The starting design is an antibody Fv modelled against aryl-sulfate sulfotransferase from Methylocystis bryophila, possibly just one domain of it. All structures and binding effects here are inferred by computation, not observed.

Target: MEKNLDPGPPQKRSITIAGHKTSVSLEAAFWNVLRQLALDEGSSLAALVAKVDAGRGKANLSSALRVYALERTARAE

Starting Fv: VH: QVQLVQSGAEVRKPGASVKVSCKASGDNFELSVISWVRQAPGQGLEWMGSIIIILRIIAYAQKFQGRVTITADESTSTAYMELSSLRSEDTAIYYCARRIVTKARLDSWGKGTLVTVSS VL: DIQMTQSPSTLSASIGDRVTITCRASEGIGKYLAWYQQKPGKAPKLLIYKASTLQSGAPSRFSGSGSGTDFTLTISSLQPDDFATYYCQQLDRNIITFGGGTKLEIK

This is the structural model for those sequences.
Amino acid sequence: MEKNLDPGPPQKRSITIAGHKTSVSLEAAFWNVLRQLALDEGSSLAALVAKVDAGRGKANLSSALRVYALERTARAE
Amino acid sequence: QVQLVQSGAEVRKPGASVKVSCKASGDNFELSVISWVRQAPGQGLEWMGSIIIILRIIAYAQKFQGRVTITADESTSTAYMELSSLRSEDTAIYYCARRIVTKARLDSWGKGTLVTVSS
Amino acid sequence: DIQMTQSPSTLSASIGDRVTITCRASEGIGKYLAWYQQKPGKAPKLLIYKASTLQSGAPSRFSGSGSGTDFTLTISSLQPDDFATYYCQQLDRNIITFGGGTKLEIK
């Protein structure tokens, strides 16, 4: 299996969720997948992040977003 | 729209290897998953493996694990499939096909590359 | 891996007939099933995705239905251009599985 072992540094973005700014750090590949998922749903990136945040309870948000992106690439519509 | 242009027909002897290329033209190669699907004469479609470009993850069909190597070069928007230890049963048309990483459907197909394995 | 069983393997029909082709998954796949048409010497072409959504440019006489494990492709009034082989396809955990194909022949 050939892999790119260096995903690059986490990229920090400020996302407004329910009127509050939240800082989220993810590697570029995950941001790009999340942006595509938002486009697929007809929503903004912020709206998608808010949806994942609301559904993950006490889980770390960055981790929840990475898992969401991976699951959506593995079981794509 | 993405167009997939495959390399030309190949003839090989048993035991050799073959490498087929698939060049994507159009937008968003980074967001593509390139899949390799073969079809032996008179037979159905058989998935061999896929490369998820953005994540650099490769999935192989179990039947081909150990004989198939899939790679990509983002600078040329090209995916490659190499099949080793060829047998006569590997004579087939080899297609590349593409899906967007968030979708299951294969929305673009190459025209196919005929690989003939004969002694 | 999820197995896809497609039937019949061959179907003979006349122009104007209503044609139904079936595909069964070995476990539930929701609505995430695609149908492809392939003519001799050509690559497969996407017809239907998400079980029932018609691909842009595909004729409206094609329709799809089903969810879970049982799916159908229907051609409401068969045209000469429809004689081809049809394949169903699913994706699970990056593994793609095709049905065995249905060859639609002129009677």
């Amino acid at each position: 299996m050939e892999k790119n072992l260096d995903p690059g540094p986490p990229q920090k973005r400020s996302i407004t969720i329910a009127g509050h700014k939240t800082s989220v750090s993810l590697e570029a590949a995950f941001w790009n997948v999340l942006r595509q998922l938002a486009l697929d749903e007809g929503s903004s990136l912020a709206a998608l992040v808010a949806k994942v945040d609301a559904g993950r309870g006490k889980a770390n948000l960055s981790s929840a977003l990475r898992v969401y992106a991976l699951e959506r690439t593995a079981r794509a519509e | 729209q993405v167009q997939l242009v495959q390399s030309g027909a190949e003839v090989r002897k048993p035991g050799a290897s073959v490498k087929v290329s698939c060049k994507a033209s159009g937008d968003n190669f980074e967001l593509s998953v390139i899949s390799w699907v073969r079809q032996a004469p008179g037979q159905g479609l058989e998935w061999m493996g896929s490369i998820i470009i953005i994540l650099r993850i490769i999935a192989y069909a179990q039947k081909f694990q150990g004989r198939v190597t899939i790679t990509a070069d983002e600078s040329t928007s090209t995916a490659y499939m190499e099949l080793s230890s060829l047998r006569s049963e590997d004579t087939a048309i080899y297609y590349c096909a593409r899906r967007i990483v968030t979708k299951a459907r294969l929305d673009s197909w190459g025209k196919g590359t005929l690989v003939t394995v004969s002694s | 891996d999820i197995q896809m069983t497609q039937s019949p393997s061959t179907l003979s029909a006349s122009i104007g007939d209503r044609v139904t082709i079936t595909c069964r998954a070995s476990e539930g796949i929701g609505k995430y099933l695609a149908w492809y048409q392939q003519k001799p010497g050509k690559a497969p072409k996407l017809l239907i995705y998400k079980a029932s959504t018609l691909q842009s440019g595909a004729p409206s006489r094609f329709s799809g239905s089903g969810s879970g494990t049982d799916f159908t492709l229907t051609i409401s009034s068969l045209q000469p251009d429809d004689f081809a082989t049809y394949y169903c396809q699913q994706l699970d955990r990056n593994i793609i599985t095709f049905g065995g194909g249905t060859k639609l022949e002129i009677k």

Numbering runs sequentially along each chain. Heavy CDR2 and CDR3 lie against the target's helical residues from Ala29 to Asp40 and against its Thr73, with CDR2 also reaching the N-terminal segment. Light CDR3 follows the target's C-terminal end, forming backbone hydrogen bonds with Ala74. Salt bridges join heavy Lys103 to target Asp40 and light Asp92 to target Arg75. Each step is compared with the baseline, the best design so far.

## Step 1: heavy I54R

Heavy I54R, in CDR2, is predicted to weaken binding greatly. The isoleucine rests against target Ala29, Asn32 and Val33, whereas the arginine variant cannot be placed reliably. A long, charged side chain probably suits this largely nonpolar patch poorly.

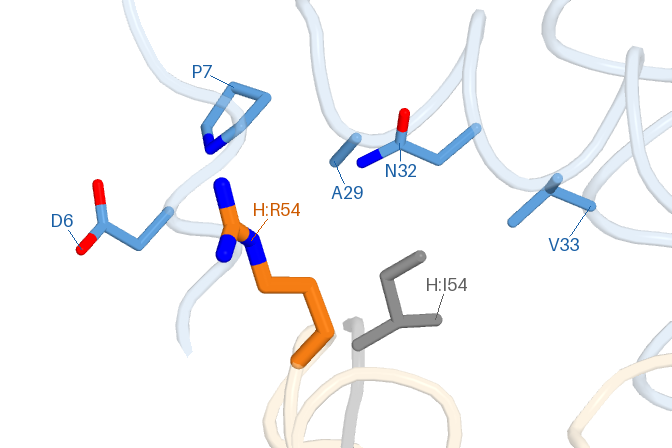
Heavy I54R near target Ala29, Asn32 and Val33, with the old side chain gray, the new one orange and target residues blue. Here and below, any dashes link polar atoms that lie close in one sampled model; the text counts only contacts that most of the models share.

## Step 2: heavy V33A

Heavy V33A, in CDR1, is strongly favored by the calculation and becomes the baseline. Neither side chain touches the target consistently, but contact with target Val33 passes from heavy Ile54 to heavy Leu55. The smaller residue may let CDR2 settle differently, though the contacts alone do not explain so large a gain.

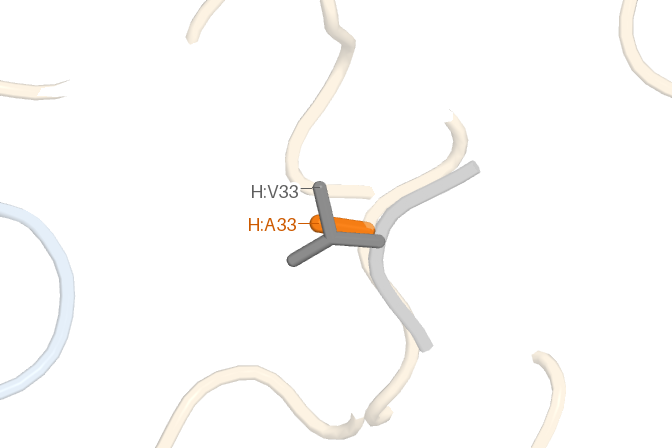
Heavy V33A, with no target residue close enough to draw.

## Step 3: heavy A104D

Predicted affinity falls with heavy A104D, in CDR3, so alanine stays. Its backbone hydrogen bond with target Glu77 gives way to glancing contact with target Ala76 and Glu77, and light Gly28 loses a hydrogen bond to target Arg75. Repulsion between the new aspartate and the target glutamate is a plausible cause.

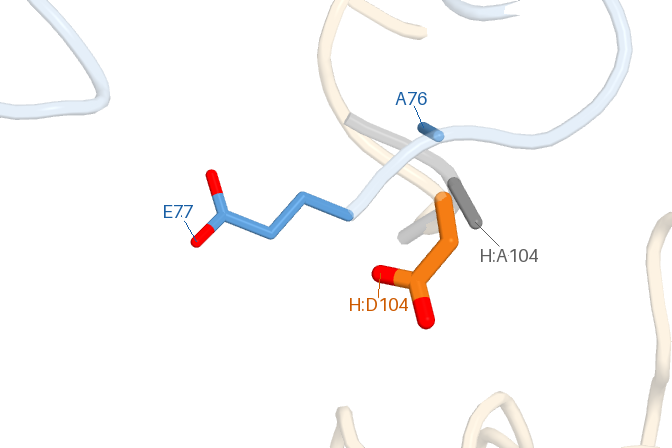
Heavy A104D beside target Ala76 and Glu77.

## Step 4: light R93K

Light R93K, in CDR3, is predicted to be neutral and is not kept. Both residues hydrogen bond to target Ala74 backbone to backbone, an interaction that need not depend on which basic side chain is present.

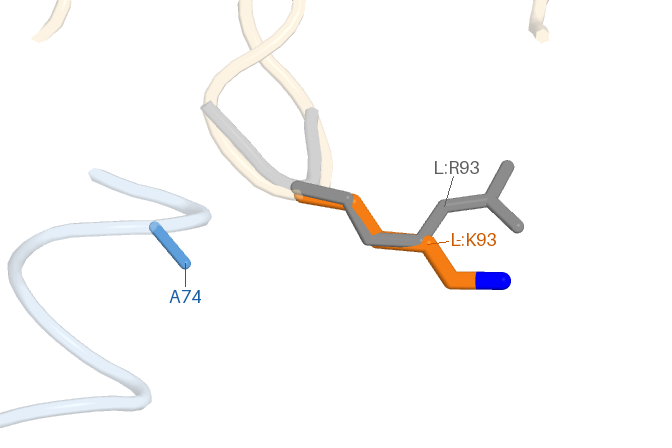
Light R93K beside target Ala74.

## Step 5: heavy L55T and R99H, light R93Y

Together, heavy L55T, heavy R99H and light R93Y are predicted to impair binding severely. In the baseline, heavy Leu55 contacts target Leu5, Phe30, Val33 and Thr73, while heavy Arg99 and light Arg93 bond to the target backbone at Thr73 and Ala74, respectively. The variant has no dependable pose. Threonine offers less nonpolar surface and histidine less reach, but their effects cannot be separated here.

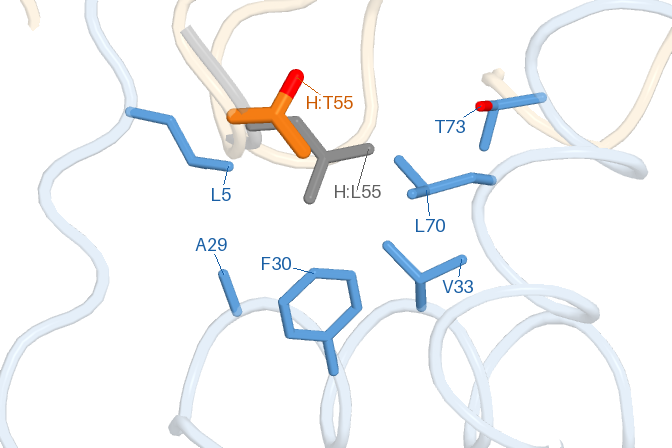
Heavy L55T laid onto the baseline pose, near target Leu5, Phe30, Val33 and Thr73.

## Step 6: heavy I57S

Heavy I57S, in CDR2, is strongly disfavored by the calculation. Isoleucine leans on target Lys3, and with serine the placement of the Fv becomes uncertain. That modest contact hardly accounts for the loss, so the isoleucine may also support the loop's shape.

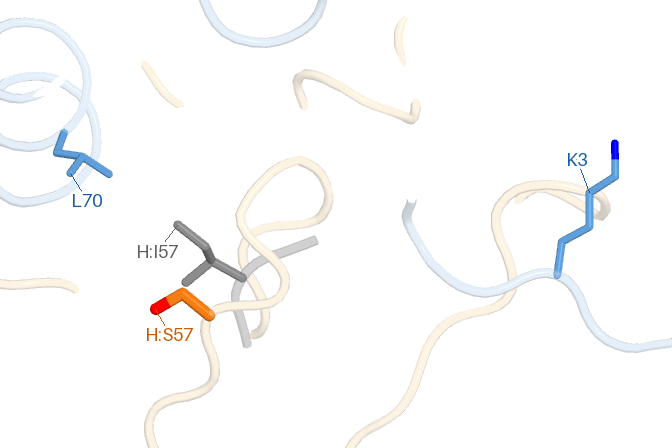
Heavy I57S with target Lys3 and Leu70.

## Step 7: heavy I57L, R99K and A104V

Predicted affinity falls sharply with heavy I57L, R99K and A104V. The original residues contact target Lys3, Thr73 and Glu77, respectively, and no convincing complex emerges after the change. Each substitution looks conservative, yet alters branching, reach or bulk, and any could be responsible.

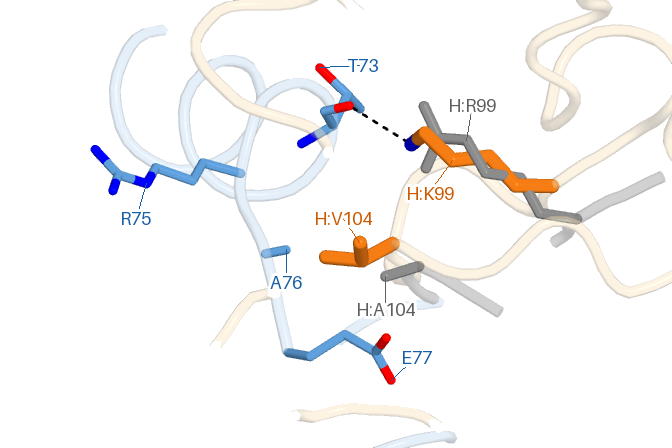
Heavy A104V and R99K near target Thr73, Arg75, Ala76 and Glu77.

## Step 8: heavy R99G

Heavy R99G, in CDR3, is predicted to be highly deleterious. Glycine removes the side chain that hydrogen bonds to the backbone of target Thr73, and the pose becomes unreliable. Losing that bond, perhaps with added loop flexibility, is the likely reason. A need for arginine would also fit steps 5 and 7.

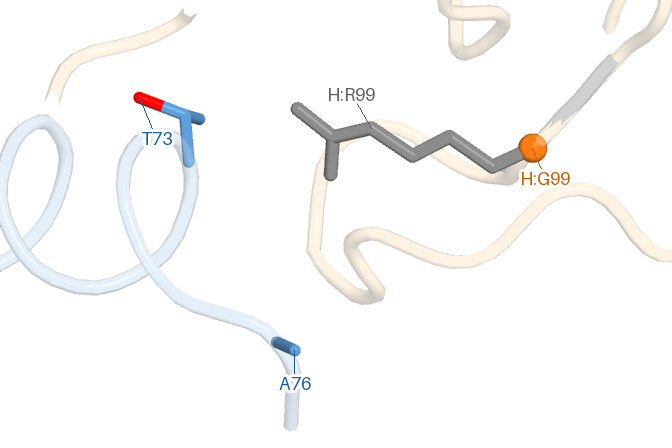
Heavy R99G near target Thr73 and Ala76.

## Step 9: heavy E30W, light Y32D and N94I

Combining heavy E30W with light Y32D and N94I is predicted to weaken binding greatly. Beforehand, heavy Glu30 grazes target Asn32, light Tyr32 lies against target Glu77, and light Asn94 bonds to target Ala74. The variant cannot be positioned with confidence. An aspartate near target Glu77 could be unfavorable, but this step does not isolate it.

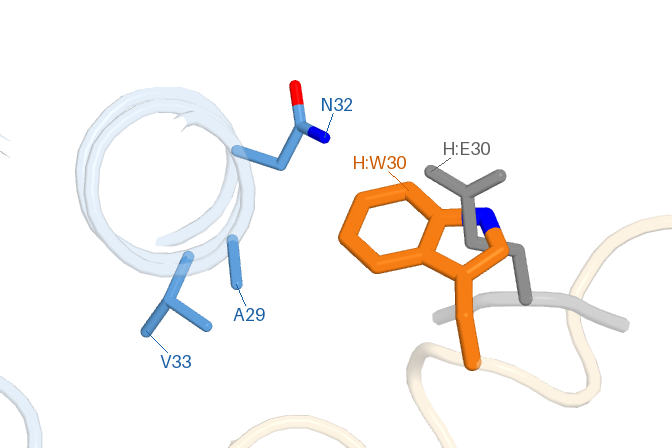
Heavy E30W near target Ala29, Asn32 and Val33.

## Step 10: light Y32F

Light Y32F, in CDR1, leaves predicted affinity about level, and the baseline stands. Phenylalanine meets target Glu77 as tyrosine does, suggesting that the hydroxyl adds little.

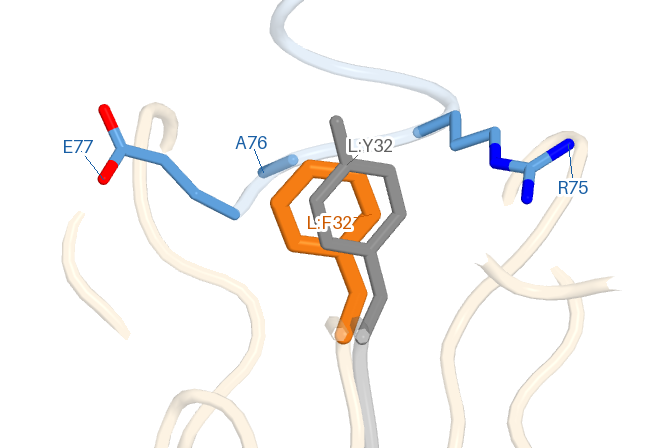
Light Y32F beside target Arg75, Ala76 and Glu77.

## Step 11: heavy I52Q

Heavy I52Q, in CDR2, is predicted to strengthen binding and joins heavy V33A in the baseline. Isoleucine only brushes target Thr73, while glutamine hydrogen bonds to it. Heavy Ile54 also regains target Val33, and heavy Arg56 bonds to the backbone of target Asn4. Giving the threonine a polar partner probably drives the gain.

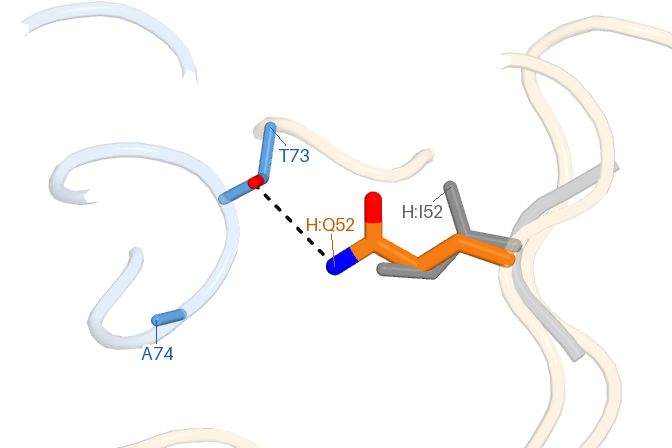
Heavy I52Q beside target Thr73 and Ala74.

## Step 12: heavy Q52I, light Y32N and L91T

The set of heavy Q52I, light Y32N and light L91T is heavily disfavored by the calculation. The baseline residues engage target Thr73, Glu77 and Ala74, respectively, and the variant yields no trustworthy pose. Reverting the glutamine presumably undoes the previous gain, and the smaller light chain residues may cost further packing.

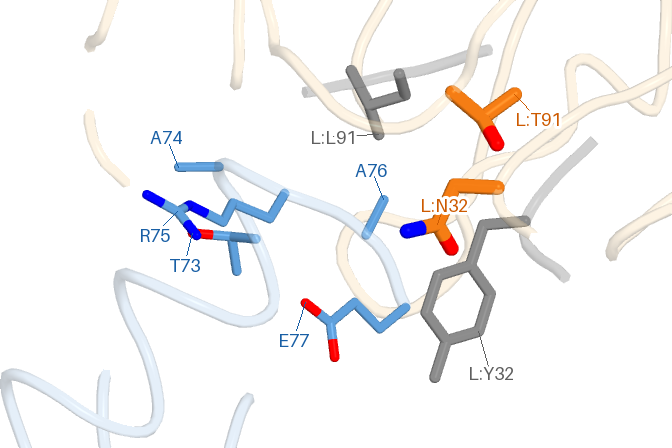
Light L91T and Y32N along target Thr73 to Glu77.

## Step 13: light G30Y, L91R and N94A

Light G30Y, L91R and N94A are together predicted to impair binding severely. Light Arg91 gains hydrogen bonds to the target backbone at Thr73 and Arg75, but light Ala94 loses the hold on target Ala74, and light Tyr30 finds no lasting partner. Heavy Gln52 also loses its bond to target Thr73, and heavy Leu55 leaves target Ala29 and Phe30. These losses apparently outweigh the new contacts.

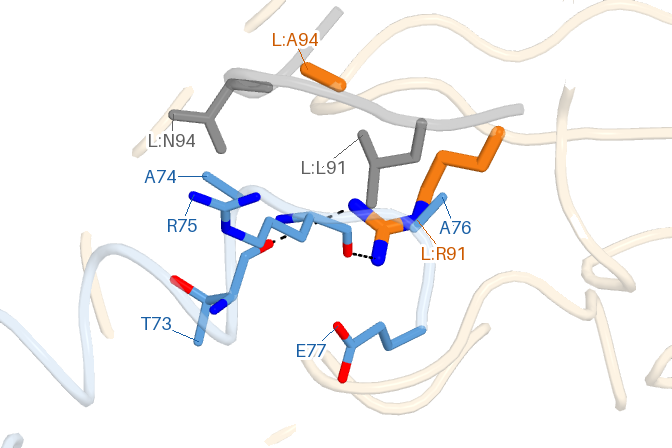
Light L91R and N94A along target Thr73 to Glu77.

## Step 14: light R93D

Light R93D is predicted to be neutral and is not adopted at this step. The backbone bond to target Ala74 survives the charge reversal. Light Leu91 gains packing with target Ala76 while light Asp92 loses packing with target Arg75, possibly an even trade.

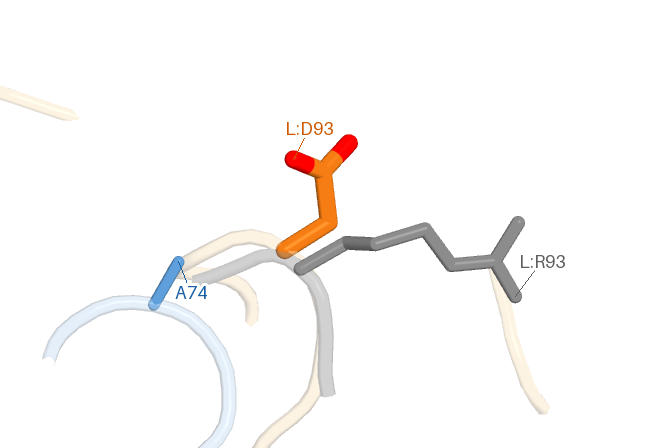
Light R93D beside target Ala74.

## Step 15: heavy I57K

With heavy I57K, predicted affinity falls steeply. The isoleucine now only skims target Leu70, yet the lysine variant has no well-defined placement. As with serine, an indirect effect on CDR2 seems more likely than the loss of an important contact.

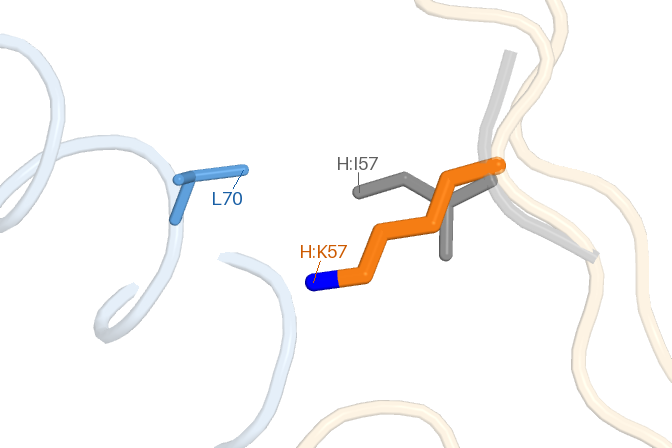
Heavy I57K laid onto the baseline pose, near target Leu70.

## Step 16: heavy L55F, light Y32S and R93D

Heavy L55F with light Y32S and R93D is predicted to improve binding, and all three are kept. Heavy Phe55 retains leucine's contacts with target Ala29, Phe30 and Val33 and extends to target Leu70 and Thr73, bridging the two helical stretches. Light Asp93 keeps its backbone bond and adds a salt bridge to target Arg75, while light Ser32 has only faint contact with target Ala76 and Glu77.

Among other shifts, heavy Leu31 replaces heavy Ile54 against target Asn32, and heavy Ile100 gains target Gln36. The larger ring is an attractive explanation, since light R93D alone is predicted to be neutral. However, the salt bridge appears only in this combination, so the credit belongs to the set.

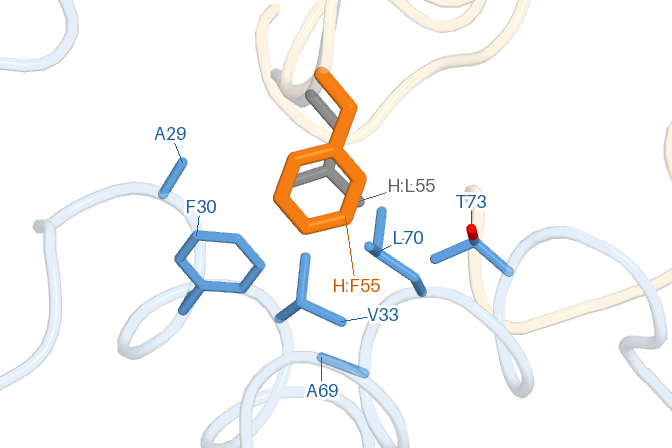
Heavy L55F among target Ala29, Phe30, Val33, Ala69, Leu70 and Thr73.

## The resulting design

The best design carries heavy V33A, I52Q and L55F with light Y32S and R93D. The calculation favors it far above the start and models its interface confidently.

Final Fv: VH: QVQLVQSGAEVRKPGASVKVSCKASGDNFELSAISWVRQAPGQGLEWMGSIQIIFRIIAYAQKFQGRVTITADESTSTAYMELSSLRSEDTAIYYCARRIVTKARLDSWGKGTLVTVSS VL: DIQMTQSPSTLSASIGDRVTITCRASEGIGKSLAWYQQKPGKAPKLLIYKASTLQSGAPSRFSGSGSGTDFTLTISSLQPDDFATYYCQQLDDNIITFGGGTKLEIK

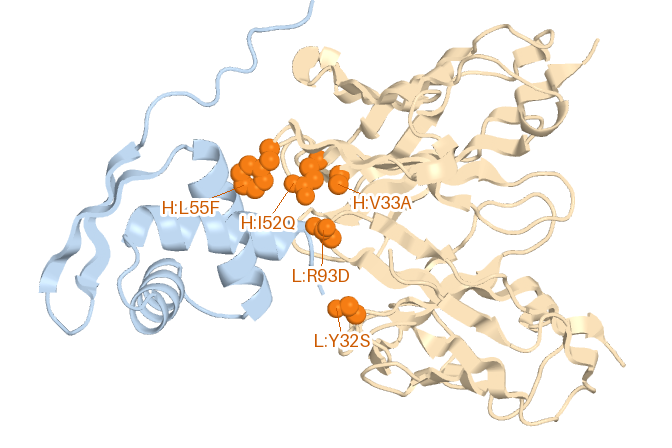
The whole final complex, with the target pale blue, the binder pale orange and side chains that differ from the start as orange spheres.

The predictions favor nonpolar residues against the patch around target Ala29 and Val33, supplied by heavy Ile54 and Phe55. Target Thr73 is best served by hydrogen bonds from heavy Gln52 and Arg99. Heavy Thr102 and Lys103 pair with target Asp40, though neither is varied. Light Asp93 and Asn94 hold target Ala74 through their backbones, and light Asp92 and Asp93 complement target Arg75, although light position 93 also tolerates basic residues.

Behind these contacts, the predictions favor a small residue at heavy position 33 and isoleucine at heavy position 57. They argue against arginine at heavy position 54, polar or charged replacements for heavy Ile57, shortening heavy Arg99, and an acid at heavy position 104 beside target Glu77.